User: The target is an aspartyl protease from Cyanobacteriota: MQGSLGENNELLFEIRLVTTDGIDFTIDAMLDTGFSGWLTLDIQDLDGLDVQYIGTQNMQLATGEEVEFNLYTGSIYFDRQEVNIIIHAALGIPQVLLGRQLLINRRLVVDISSSILTLGETTES

The starting binder is a nanobody: EVQLVESGGGVVQPGGSLRLSCVASRILSDSFVMAWYRQTPGNQRDWLATILSDGTTSYADSVKGRFTVSRDNAKNTVYLQMNSLRPEDTALYYCRDVLNDYWGQGTLVTVSS

Structure prediction before any mutation:
Amino acid sequence: MQGSLGENNELLFEIRLVTTDGIDFTIDAMLDTGFSGWLTLDIQDLDGLDVQYIGTQNMQLATGEEVEFNLYTGSIYFDRQEVNIIIHAALGIPQVLLGRQLLINRRLVVDISSSILTLGETTES
Amino acid sequence: EVQLVESGGGVVQPGGSLRLSCVASRILSDSFVMAWYRQTPGNQRDWLATILSDGTTSYADSVKGRFTVSRDNAKNTVYLQMNSLRPEDTALYYCRDVLNDYWGQGTLVTVSS
Repeated sequence: MQGSLGENNELLFEIRLVTTDGIDFTIDAMLDTGFSGWLTLDIQDLDGLDVQYIGTQNMQLATGEEVEFNLYTGSIYFDRQEVNIIIHAALGIPQVLLGRQLLINRRLVVDISSSILTLGETTES
Repeated sequence: EVQLVESGGGVVQPGGSLRLSCVASRILSDSFVMAWYRQTPGNQRDWLATILSDGTTSYADSVKGRFTVSRDNAKNTVYLQMNSLRPEDTALYYCRDVLNDYWGQGTLVTVSS
């Protein structure tokens, strides 16, 4: 999977969000290796997505601030595969984030100097 | 693939307690998300409680403070401890492996008399 670097070297990967009416949306999401989940969204962006509420989780941000996220189960297309995920949603989320759960059994390669960002399968020796 | 089997349902008087069990046929993954639901005839299944792999729990308002979800990893089992039971808690109770969308067959709880 090829990613792209944003203007400030954000690590961007494309995802497709699954909707209730079958008109899916493709967006760029920023990889955050400090996030232990799958995906964060602003709660207002859930409108029209095919998701189901399953509770809440408090998480501590890097600033030390604790935020209560609403949790939803849903699906996205990531690396051309449909993946069932948990979405963390709160008000005022400025950026769609991808977390470490999407890196499981994957090899992340980041080379800022060469503008290389890839997510591959686990390397075989 | 994974089979989920609920047990522990039965008839109990108001104010009583029951503990439901949900046994998985194989070891639950490190990323598991398990939930409990209940259903009355003619209605959709209502979400009650969720337990995440890191031990985080959440509850629907209707059961908060009365129900407790927990897990025993050695037994591949998720529990729902139900205290202060009320007649309106009468339902068929299901466990679900949320990420894989597996459901058990349900266990009946009747709160009466």

Where do they meet?

Model: Mostly on target strands carrying Gln52 to Gln57, Leu71 to Gly74 and Asn84 to His88, plus Trp38 in a target loop. Numbering is sequential along each chain. All structures and binding outcomes here are computed predictions, not measurements.

User: Binder Arg96 hydrogen-bonds to target Gln52, and binder Val98, also in CDR3, rests against target Thr73. Is R96N with V98H a neutral change?

Model: No, it's predicted to be beneficial, and becomes the baseline for further mutations. His98 still touches target Thr73, while Asn96 has no stable partner. Some contacts elsewhere disappear, so the contacts don't explain the gain, and neither mutation can be credited alone.

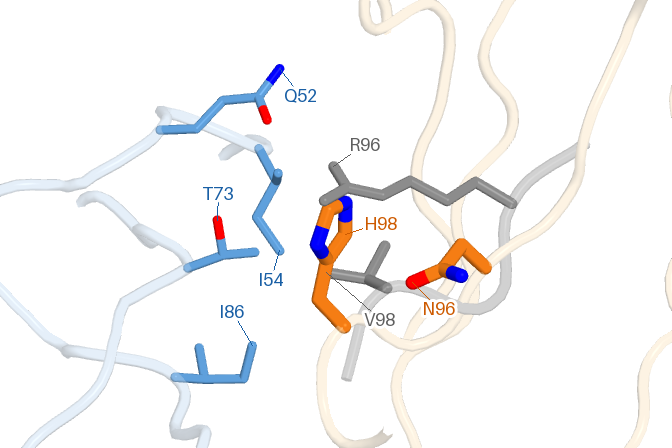
R96N and V98H, old side chains gray and new orange, with target Gln52 and Thr73 in blue. Here and below, any dashes link polar atoms that lie close in one sampled model; only those that persist from model to model count as bonds in the text.

User: In CDR2, binder Ser58 touches target Gly55 and hydrogen-bonds to the backbone of target Thr56. How does S58L rank against the baseline?

Model: Far below it in predicted binding. No reliable pose emerges, but leucine lacks serine's hydroxyl and may crowd the target strand.

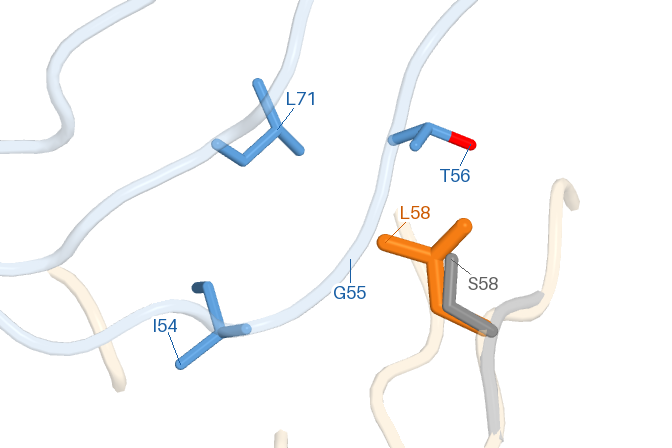
S58L laid onto the earlier pose, beside target Gly55 and Thr56.

User: Binder Asn100 only grazes target Asn84. Should N100K with S58R, replacing that same hydrogen-bonding serine, bind worse?

Model: Yes, it's expected to bind far worse, and its placement is uncertain. Losing Ser58 is the likelier cause given S58L, though N100K may contribute.

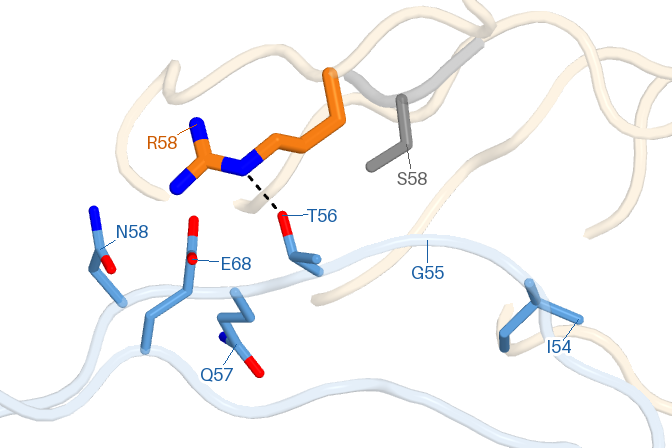
S58R with target Gly55, Thr56 and Gln57.

User: Binder Thr50 lies against target Ile54 and hydrogen-bonds to its backbone. What is the expected effect of T50S?

Model: Essentially none is expected, so Thr50 stays. Serine keeps the bond but loses the packing, while binder Phe32 and Val33 reach target Leu71 and Ile54, respectively. The hydroxyl seems to matter more than the methyl.

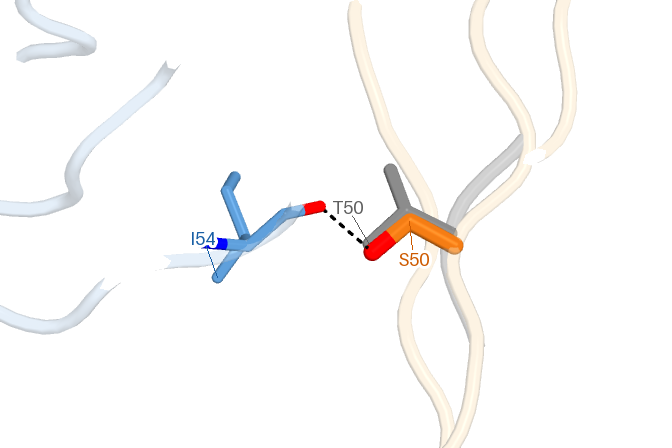
T50S beside target Ile54.

User: Binder Leu52 nestles against target Gln57 and Leu71. Is binding gained or reduced with L52Y?

Model: Sharply reduced, in the prediction. There is no dependable pose to inspect, but tyrosine's ring may be too large for this spot.

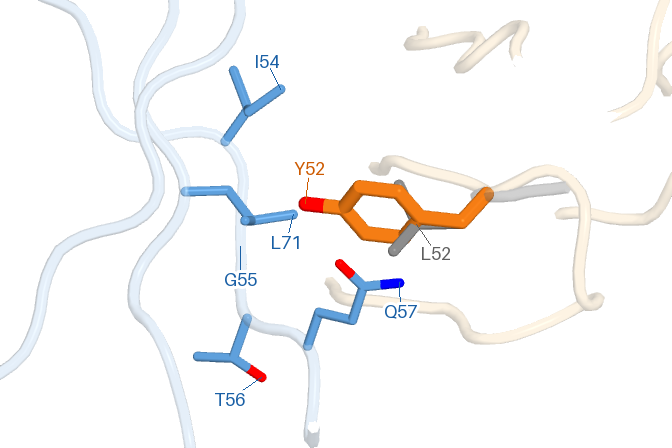
L52Y overlaid on the earlier pose, near target Gln57 and Leu71.

User: Binder Ser31, in CDR1, has no lasting target contact in the baseline. Is S31L deleterious?

Model: No, it's modelled as neutral, and Ser31 stays. Leucine finds no partner either, which probably explains the indifference.

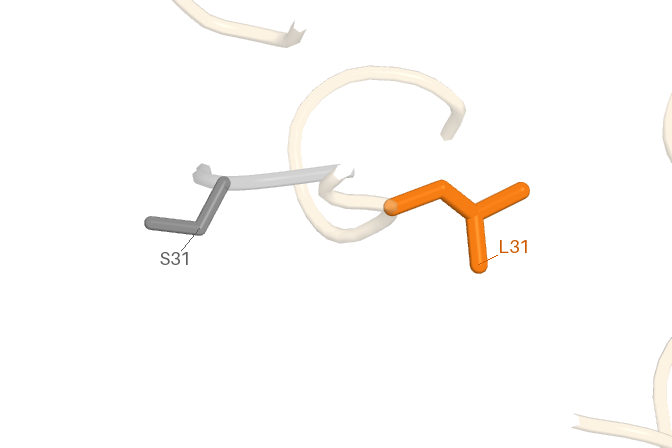
S31L, with the old binder laid onto the new pose and no target residue close enough to draw.

User: Binder Leu99 sits against target Trp38, Ile85 and Ile86. Is L99Y a neutral change?

Model: No, it's predicted to be detrimental. Tyrosine keeps target Trp38 but loses both isoleucines, suggesting that a flat ring with a polar tip fits this hydrophobic patch less well.

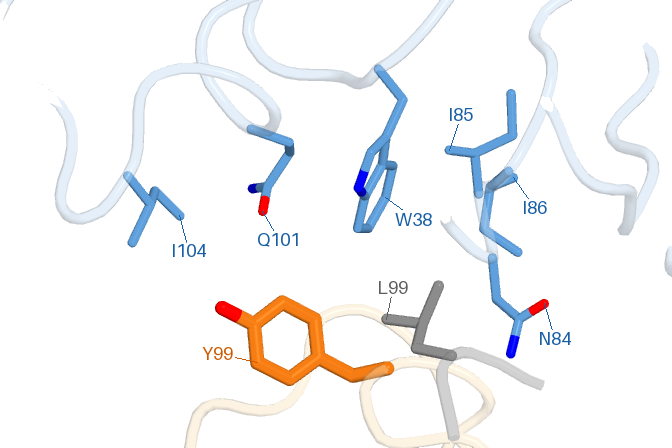
L99Y with target Trp38, Ile85 and Ile86.

User: Binder His98 touches target Thr73. Where does H98R rank?

Model: Far below the baseline in computed binding. Arginine keeps that contact and adds hydrogen bonds to target Gln52 and Thr73, so the contacts don't account for the drop. Confining a long, charged side chain may cost more than those bonds return.

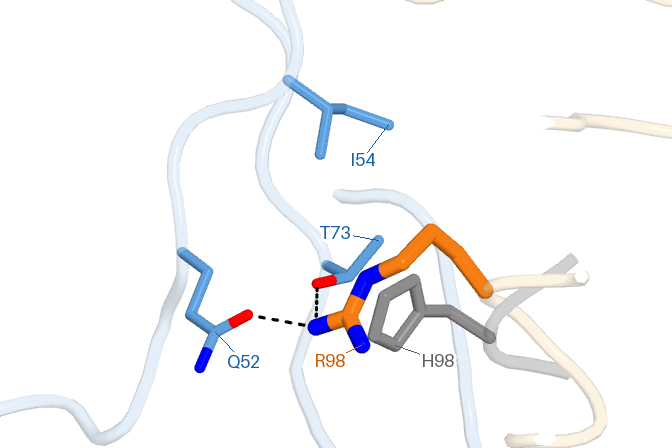
H98R with target Gln52 and Thr73.

User: Binder Thr50 and Ser58 bond to the target backbone at Ile54 and Thr56. Should T50V with S58V bind worse?

Model: Yes, far worse by prediction, with no trustworthy pose. Valine resembles threonine in shape but has no hydroxyl, so losing both bonds is a plausible cause, though the mutations' shares can't be separated.

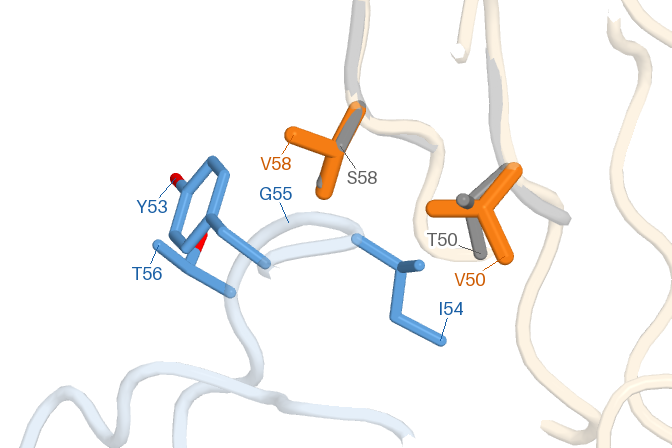
T50V and S58V laid onto the earlier pose, along target Tyr53 to Thr56.

User: What is the expected effect of L99I, at the binder leucine touching target Trp38, Ile85 and Ile86?

Model: It's expected to enhance binding, and joins the baseline. Isoleucine keeps those partners, while neighbouring binder His98 now touches target Gly74, hydrogen-bonds to that residue's backbone, and bonds through its own backbone to target Asn84. Branching nearer the main chain may seat CDR3 better against the strands.

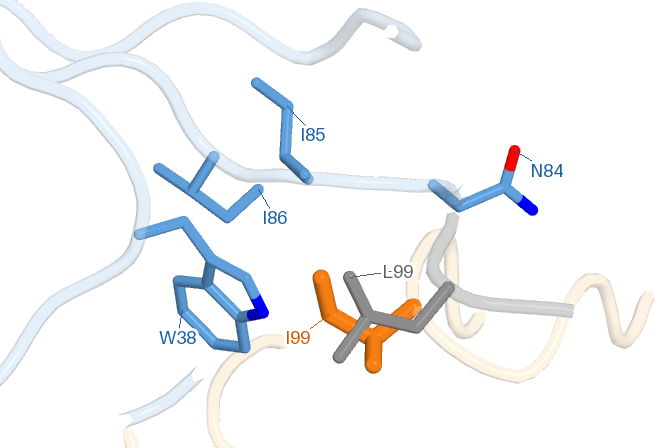
L99I among target Trp38, Asn84, Ile85 and Ile86.

User: Binder Ser58 still touches target Gly55 and bonds to target Thr56. On this baseline, is binding gained or reduced with S58L?

Model: Predicted binding is again greatly reduced. Leucine meets target Ile54 and Leu71 instead, and other contacts rearrange, with binder Phe32 losing target Trp38 and Ile86. The new hydrophobic contacts apparently can't replace serine's bond to the backbone.

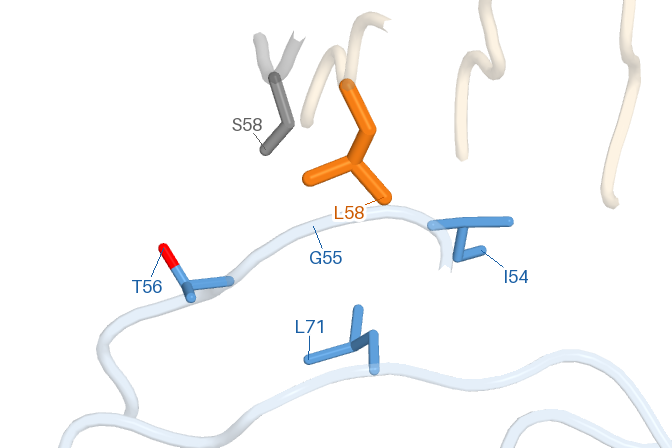
S58L with target Ile54, Gly55, Thr56 and Leu71.

User: Binder Thr50 bonds to target Ile54, and binder Leu52 meets target Gln57 and Leu71. Is T50Y with L52F deleterious?

Model: Yes, it's predicted to be severely deleterious, and no convincing complex emerges. Two aromatic rings may overcrowd this face of CDR2, consistent with L52Y, but neither can be blamed alone.

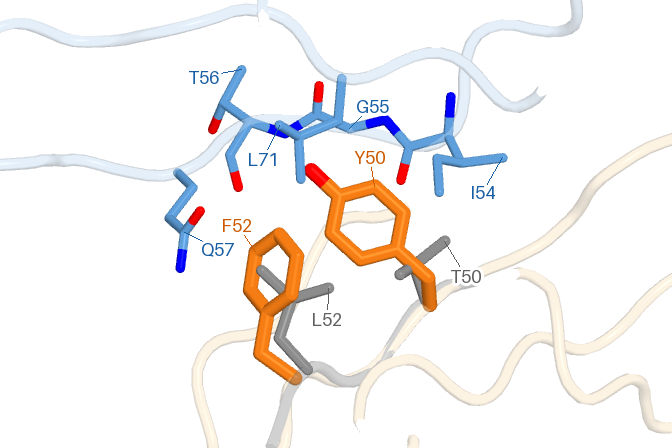
T50Y and L52F overlaid on the earlier pose, near target Ile54, Gln57 and Leu71.

User: Binder His98 now touches target Thr73, Gly74 and Asn84, and bonds to the target backbone at Gly74 and Ile85. Is H98I neutral when paired with T50V, at the threonine bonded to target Ile54?

Model: No, the pair is modelled as strongly detrimental. The pose shifts, with Val50 merely touching target Ile54 and Ile98 keeping only target Thr73. Neither side chain can hydrogen-bond, which probably loosens the hold on the strands.

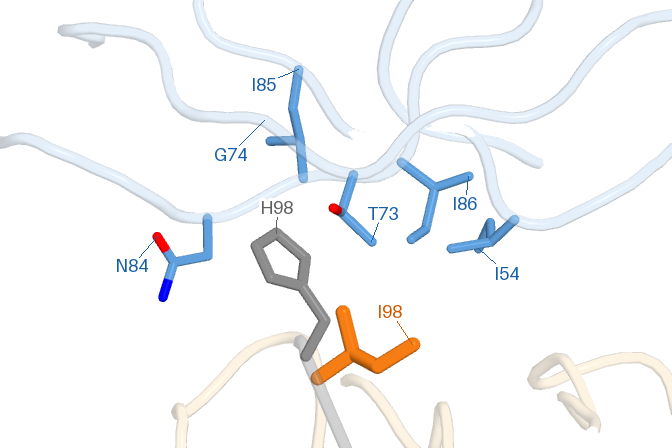
H98I with target Thr73, Gly74 and Asn84.

User: Binder Ile99 contacts target Trp38, Ile85 and Ile86. How does I99T rank?

Model: Far below the baseline in predicted binding. Threonine retains only target Trp38, and binder His98 loses its bond to target Gly74, although binder Asp101 gains one to target Asn84. Threonine branches like isoleucine, so hydrophobic bulk seems necessary too.

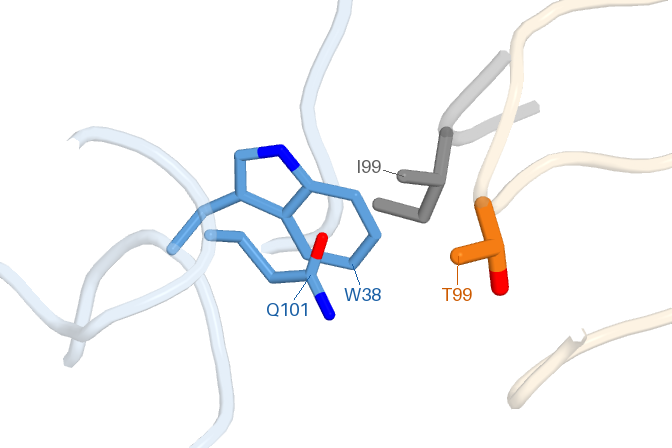
I99T near target Trp38 and Gln101, with the old binder laid onto the new pose.

User: Should H98D, replacing the histidine bonded to target Gly74 and Ile85, bind worse?

Model: Yes, it's expected to bind far worse, with no reliable pose. Charged aspartate is shorter and can't donate hydrogen bonds, so it may sit badly beside backbone carbonyls.

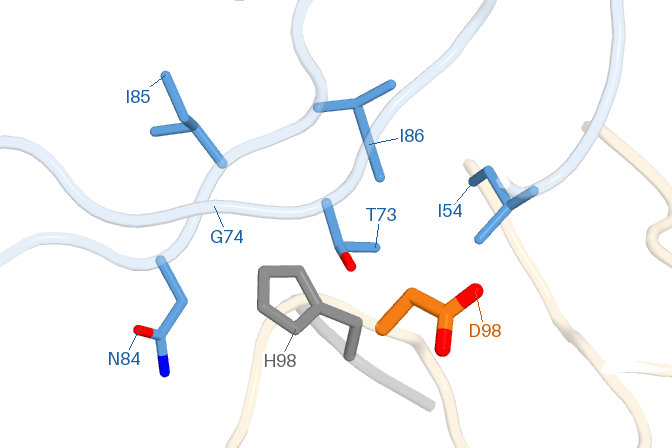
H98D with target Thr73, Gly74 and Ile85.

User: Binder Thr56 only brushes the target's own Thr56. What is the expected effect of T56Y with H98F, replacing that same backbone-bonding histidine?

Model: They're expected to diminish binding. Tyr56 gains packing against target Thr56 and Gln57. Phe98 preserves histidine's packing and its main-chain bond to target Asn84, but loses the bonds to target Gly74 and Ile85. The missing ring nitrogens may be responsible, though T56Y could contribute.

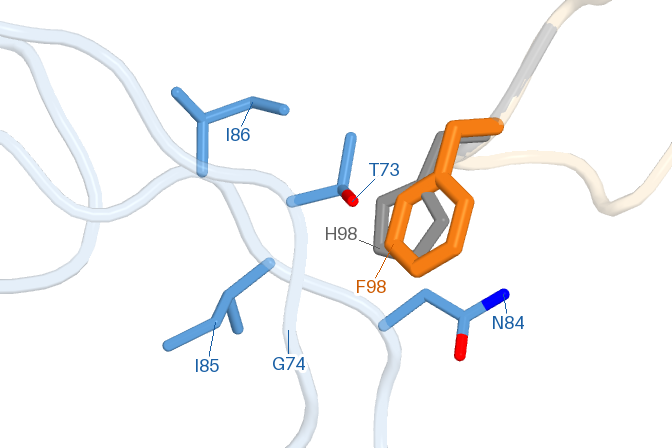
H98F with target Thr73, Gly74, Asn84 and Ile85.

User: Which design is best overall?

Model: The one carrying R96N, V98H and L99I, predicted to bind far better than the start: EVQLVESGGGVVQPGGSLRLSCVASRILSDSFVMAWYRQTPGNQRDWLATILSDGTTSYADSVKGRFTVSRDNAKNTVYLQMNSLRPEDTALYYCNDHINDYWGQGTLVTVSS

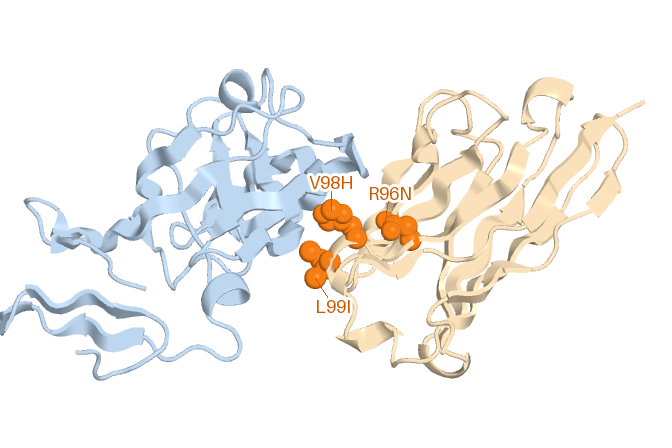
The final complex, target pale blue and binder pale orange, with the mutated side chains as orange spheres.

User: What does this target want from a binder?

Model: The predictions favor hydrogen bonds to its strand backbones alongside snug aliphatic packing. In the binder's CDR2, that means small hydroxyl side chains, threonine or serine at 50 and serine at 58, with Leu52 against target Leu71 and binder Asp54 bonding to target Gln57. In CDR3, they favor His98 for both packing and hydrogen bonding, and Ile99 for the patch of target Trp38, Ile85 and Ile86. Binder Phe32, Val33, Tyr37 and Trp47 supply the surrounding packing.

They disfavor aromatic rings at binder positions 52 and 99, bulk at 58, charge at 98 and a small polar residue at 99, as well as designs that trade hydrogen bonds to the target backbone for hydrophobic contact.